# A helical minibinder against a phosphohistidine phosphatase

## The starting interface

The target was a phosphohistidine phosphatase from unclassified Gammaproteobacteria, possibly a single domain of it. All structures and outcomes described here came from computational predictions, and none was measured.

Target sequence: MCKDERDLIIVRHAQAEPIAYSGLDFDRTLTGLGEEHAILMARRVMSYDLKIDRFLCSPAIRTKMTALAFSREIGFQENEILYLDELYEGTFQDYLNVLSTLAKNATIIIGHNPAVQDLGNWLCGRHFQDFPPSGMMHLRSSLNQIGNISESDGILLRFEYPEIFKS

Starting binder: SDEELIEELAEEVIELIEEFEVDPEDAFDPEFLKNFFEEALEELEKLGFDTENKIIKRSAFFTALRKYFGDRLTKEQWKRLKEIIKAFL

Backbone model:
């Protein structure tokens, strides 16, 4: 039986160092805590019981490092992660265009604020004030047309971030 | 065709790189760069991506350029390269 629901997991990269040795924002790496948080949140995705079939990522080092931690924990092939320059310094509209074109049945997209926060809020019809590093929104839509993503189309199933799991 | 696009793109990128005053001992050969672009597209096609899609082509070409240049370019130089690739697609 054909299921027309789509799952989208929106992730903000984990905590990053404030500067890179190169001086370039693109090259900023994750902190040690950021690496721990990326692994923690990747394990949360395992509990969602989804077969991830599309993994989209900004090519910045901090987003790439976050993506690699996710792919390793969930068993997604690293060479199938699609790095899209449109997601680096991209607007909310750039992210939406990428999703309209490339999303599949269960898509992870890893990027940067404010775009990931704006995207999540727009899709679920909410106005969350913060989308922390390693924050993760899981949205589900019953629409079956990839090119027709509309405002408030997503049902917010969960919004998780590392702070939730502190003692 | 993709071959013609890649050939024109490689020539345009080389012309722009010559303006960047990068280390002249780096060998920037349009044929070598063309091969980089072709390999990146072939890899995505092998994985089942639709390489006729403009976003997929840009991903392949940017990936190739980032592999090749690494941290040798400034933010402004990268913006100019992005503009060239977007103009060709």
């Amino acid at each position: 039986m054909c299921k027309d629901e789509r799952d989208l997991i929106i992730v903000r990269h984990a905590q990053a160092e404030p500067i890179a040795y190169s001086g370039l924002d693109f090259d900023r790496t994750l902190t040690g805590l950021g690496e721990e948080h990326a692994i923690l949140m990747a394990r949360r995705v395992m509990s969602y019981d989804l077969k991830i079939d599309r993994f989209l990522c900004s090519p910045a080092i901090r987003t790439k490092m976050t993506a690699l931690a996710f792919s390793r924990e969930i068993g997604f092939q690293e060479n199938e992660i699609l790095y899209l320059d449109e997601l680096y310094e991209g607007t909310f509209q750039d992210y939406l265009n990428v999703l309209s074109t490339l999303a599949k049945n269960a898509t992870i997209i890893i990027g940067h604020n404010p775009a990931v926060q704006d995207l999540g809020n727009w899709l679920c019809g909410r106005h969350f004030q913060d989308f922390p590093p390693s924050g993760m929104m899981h949205l589900r839509s019953s629409l079956n047309q990839i090119g027709n993503i509309s405002e408030s189309d997503g049902i917010l199933l969960r919004f998780e971030y590392p702070e939730i799991f502190k003692s | 065709s993709d071959e013609e696009l890649i050939e024109e793109l490689a020539e345009e990128v080389i012309e722009l790189i010559e303006e960047f005053e990068v280390d002249p001992e780096d060998a920037f050969d349009p044929e070598f760069l063309k091969n980089f672009f072709e390999e990146a597209l072939e890899e995505l096609e092998k994985l089942g991506f639709d390489t006729e899609n403009k976003i997929i082509k840009r991903s392949a070409f940017f990936t190739a350029l980032r592999k090749y240049f690494g941290d040798r370019l400034t933010k402004e130089q990268w913006k100019r390269l992005k503009e060239i690739i977007k103009a060709f697609l």

The 89-residue binder lay against the target mainly through helix 3. There, I55 and I56 met target T101, L82 and L102, S59 hydrogen-bonded to the backbone of target Y83, and F62 rested on target D85. Binder R58, R66, K75 and K82 formed salt bridges with the acidic target patch of D85, E86 and E89. At the edge, binder L44, L47 and F49 gathered around target L82 and its neighbours.

Each mutant carried one replacement and was compared with the incumbent, the best design up to that point.

## Helix 3 and the preceding loop

S to I at position 59 ranked worse. The serine had bonded to the backbone of target Y83, whereas the mutant could not be placed reliably. Isoleucine adds bulk and has no hydroxyl, and either difference may have mattered.

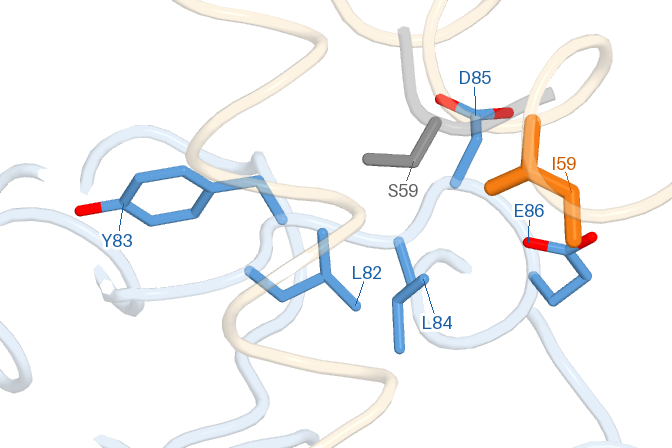
S to I at position 59, overlaid on the earlier pose near target L82 to E86, with the old side chain gray, the new one orange and target residues blue. The close-ups each come from a single predicted structure, whose polar contacts are dashed; a bond that most other predictions lack is treated as absent in the text.

R to Q at position 66 ranked far lower. The arginine had lain against target F26 while pairing with D85, and the mutant's binding mode was uncertain. Glutamine, shorter and neutral, cannot form that salt bridge.

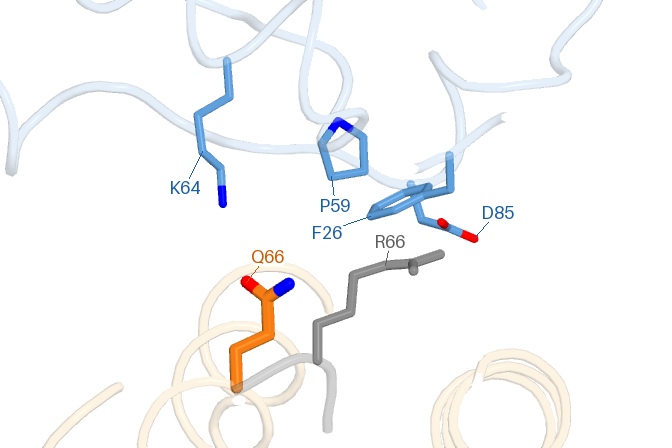
R to Q at position 66, with target F26, P59, K64 and D85.

N to L at position 53 brought a large predicted loss. This loop asparagine had only grazed target T101, so its contacts did not explain why the mutant lacked a dependable pose. It may have helped shape the loop.

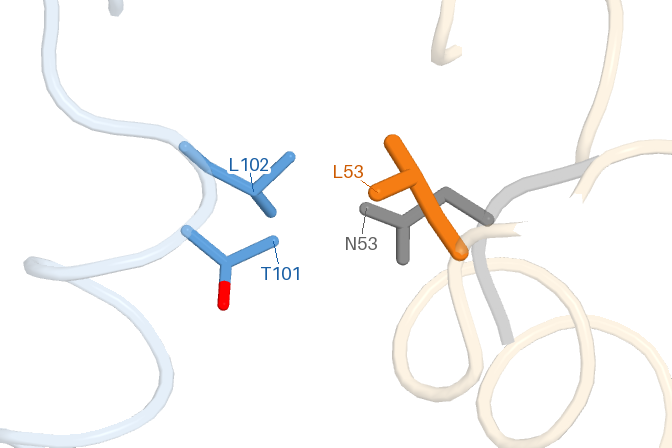
N to L at position 53, with target T101 and L102.

With R to K at position 66, predicted affinity was much lower, and the placement was again unreliable. Lysine kept the charge, which suggested that bridging target F26 and D85 also took arginine's reach or its flat guanidinium group.

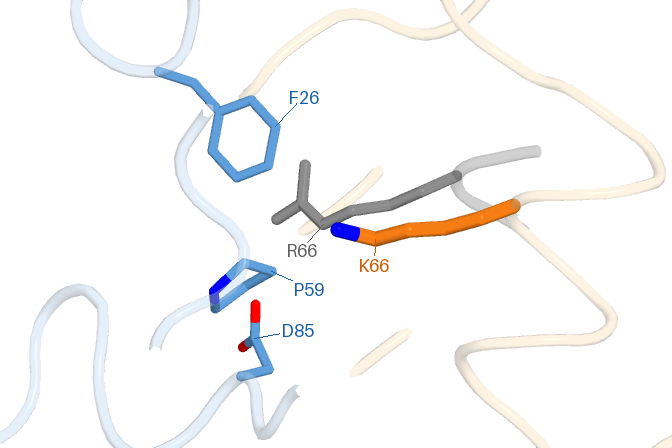
R to K at position 66, with target F26, P59 and D85.

F to E at position 49 ranked better and became the incumbent. The loop phenylalanine had leaned on target R54 and L82. Glutamate still touched L82 and formed a salt bridge with R54, which probably outweighed the loss of binder L44's contact with L82.

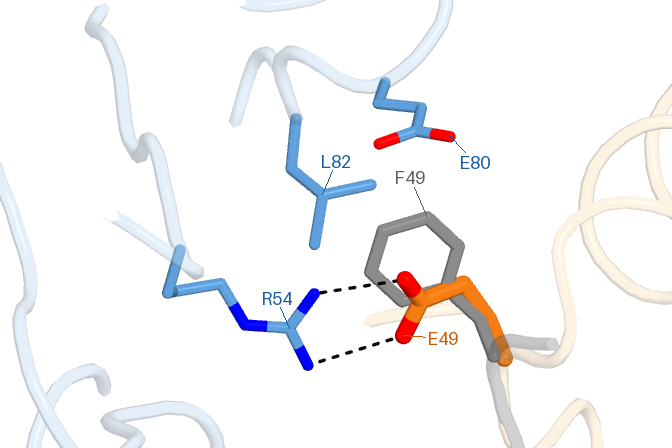
F to E at position 49, with target R54, E80 and L82.

## Helix 4 and the acidic patch

K to Q at position 75 gave a predicted gain and was carried forward alongside E49. Despite its salt bridge in the starting design, the lysine only brushed target E89 in the incumbent. Glutamine hydrogen-bonded to E89, so a well-placed neutral amide seemed more useful than a loosely engaged charge.

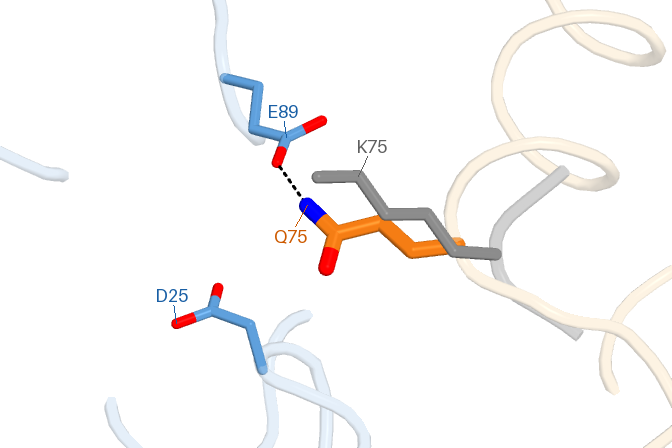
K to Q at position 75, with target D25 and E89.

K to R at position 82 left the ranking about level, and the incumbent stayed. Both side chains lay against target D85 and paired with its charge. Arginine gave up lysine's hydrogen bond to the backbone of target Y88 but touched that residue and added a salt bridge to E89, while binder Q75 bonded to the backbone of target D25. These changes apparently cancelled out.

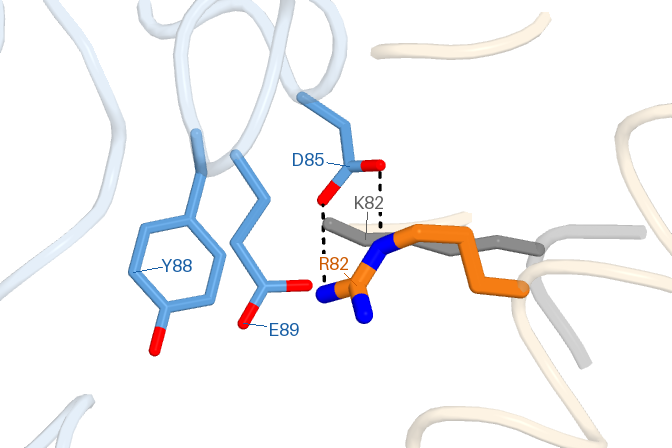
K to R at position 82, with target D85, Y88 and E89.

## Helix 3 along the target strand and nearby helices

S to M at position 59 ranked far worse. Where serine had bonded to the backbone of target Y83, methionine yielded no trustworthy complex. Flexibility evidently did not make up for a larger, nonpolar side chain.

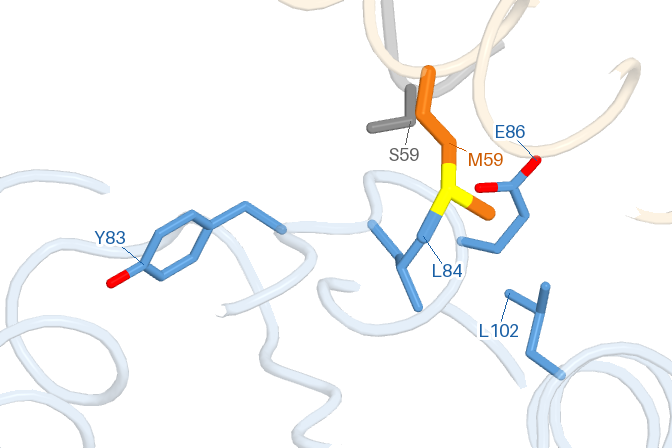
S to M at position 59, with target Y83, L84, E86 and L102.

Predicted affinity was lower for R to H at position 58. Arginine had lain along target E86 in a salt bridge, but the shorter, mostly neutral histidine hardly reached it. The binder shifted, separating E49 from target R54 and L82, and I55 from target V98. New contacts from binder E52 to target R54 and L102, and from I56 to target L82, did not appear to compensate.

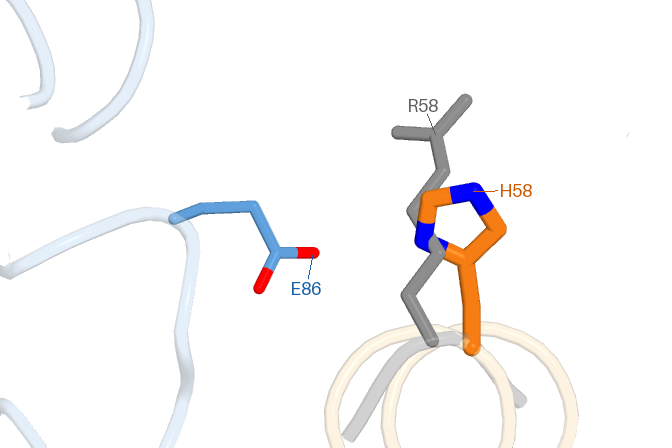
R to H at position 58, with target E86.

I to Y at position 55 ranked about the same and was not kept. Isoleucine had touched target V98 and T101, and tyrosine extended this to E86, N97 and L102. Binder I56 also met target L82, but binder D71 came close to target D27. Repulsion between those acids may have offset the broader packing.

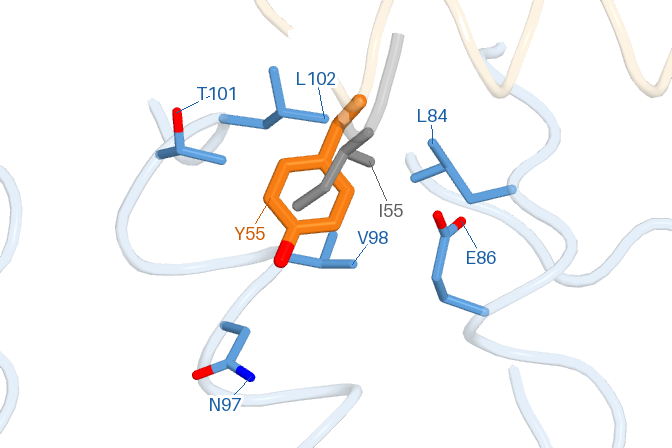
I to Y at position 55, with target L84, E86, N97, V98, T101 and L102.

## Helix 3 around target D85

F to Y at position 62 was a predicted loss. Either ring rested on target D85, and the hydrogen bond from binder S59 moved from the backbone of target Y83 to that of D85. The contacts gave no clear cause, though the added hydroxyl may have fitted poorly.

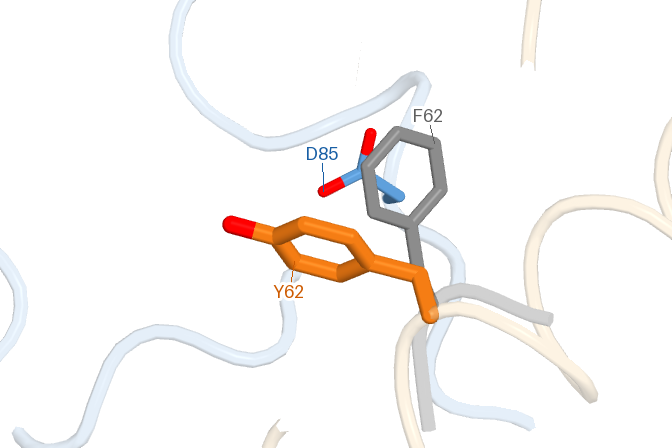
F to Y at position 62, with target D85.

F to M at position 62 ranked higher, joining E49 and Q75 in the incumbent. Methionine stayed against target D85, while binder I55 gained contact with target N97 and binder D71 with target S22. Binder S59 switched partners just as it had with tyrosine, so that switch alone could not explain the gain. A slimmer, flexible side chain perhaps let the helix settle better than either ring did.

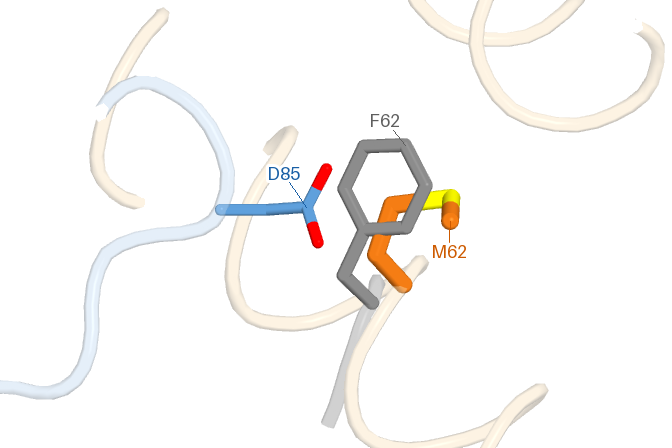
F to M at position 62, with target D85.

For S to V at position 59, predicted affinity was far lower. The serine now sat against target L84 and bonded to the backbone of D85, while the valine mutant had no reliable placement. Like isoleucine and methionine, valine is both larger and nonpolar, so crowding could not be distinguished from loss of the hydroxyl.

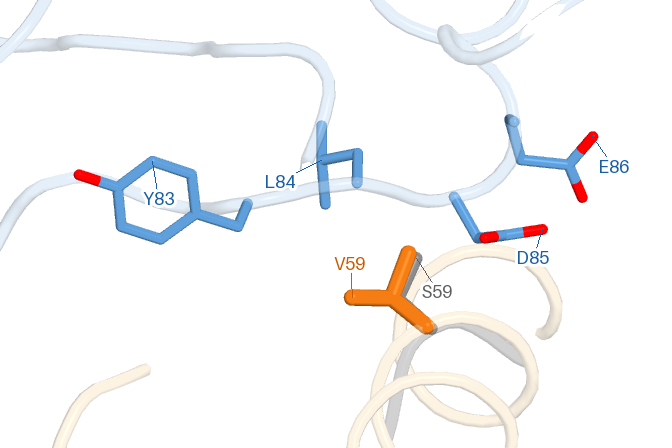
S to V at position 59, overlaid on the earlier pose near target Y83, L84, D85 and E86.

R to K at position 66, repeated on the current incumbent, ranked far worse. This time the model showed lysine keeping the contact with target F26 but losing the salt bridge to D85, and binder I55 left target N97. That supported the inference that geometry mattered as well as charge.

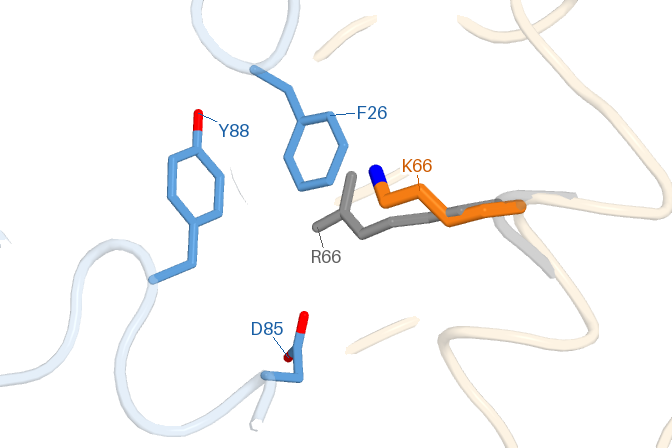
R to K at position 66, with target F26, D85 and Y88.

R to M at position 66 also produced a large predicted loss, with an uncertain pose. Methionine could in principle pack against target F26, but it had no charge to offer D85.

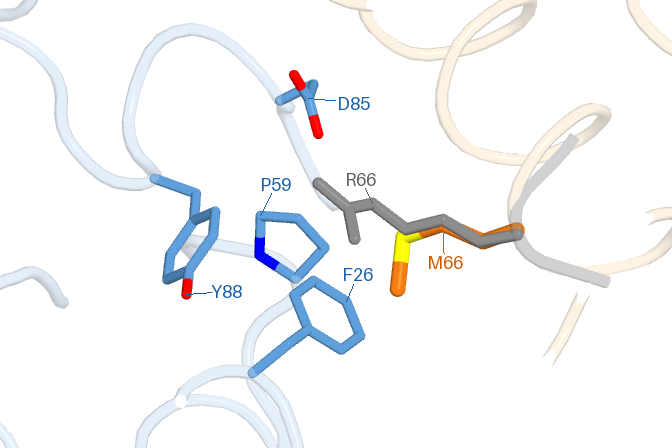
R to M at position 66, overlaid on the earlier pose near target F26, P59, D85 and Y88.

## The resulting complex

The best design combined F to E at position 49, F to M at position 62 and K to Q at position 75. It ranked far better than the start, and its interface was predicted with confidence.

Final binder: SDEELIEELAEEVIELIEEFEVDPEDAFDPEFLKNFFEEALEELEKLGEDTENKIIKRSAFMTALRKYFGDRLTQEQWKRLKEIIKAFL

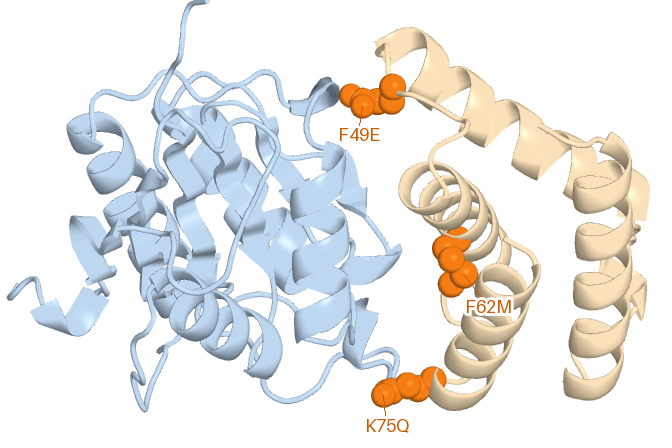
The whole final complex, with the target pale blue, the binder pale orange and the side chains that differ from the start as orange spheres.

## What the target wants

The predictions favored an interface centered on target D85, engaged by binder S59, M62, R66 and K82. Position 59 called for small, polar serine to bond to the target backbone. Position 66 called for arginine spanning target F26 and D85, and position 58 for arginine paired with target E86. Methionine was preferred to either aromatic at 62, while lysine and arginine served about equally at 82.

At the edges, the predictions favored glutamate at 49, opposite target R54, and glutamine at 75, although its bond to target E89 was not evident in the final model. Binder I55 and I56 supplied packing around target V98 and L102, with no net benefit from tyrosine at 55.

The replacements to avoid, on these predictions, were larger nonpolar residues at 59, glutamine, methionine or even lysine at 66, histidine at 58, tyrosine at 62, and leucine at 53, where the original asparagine had looked almost uninvolved.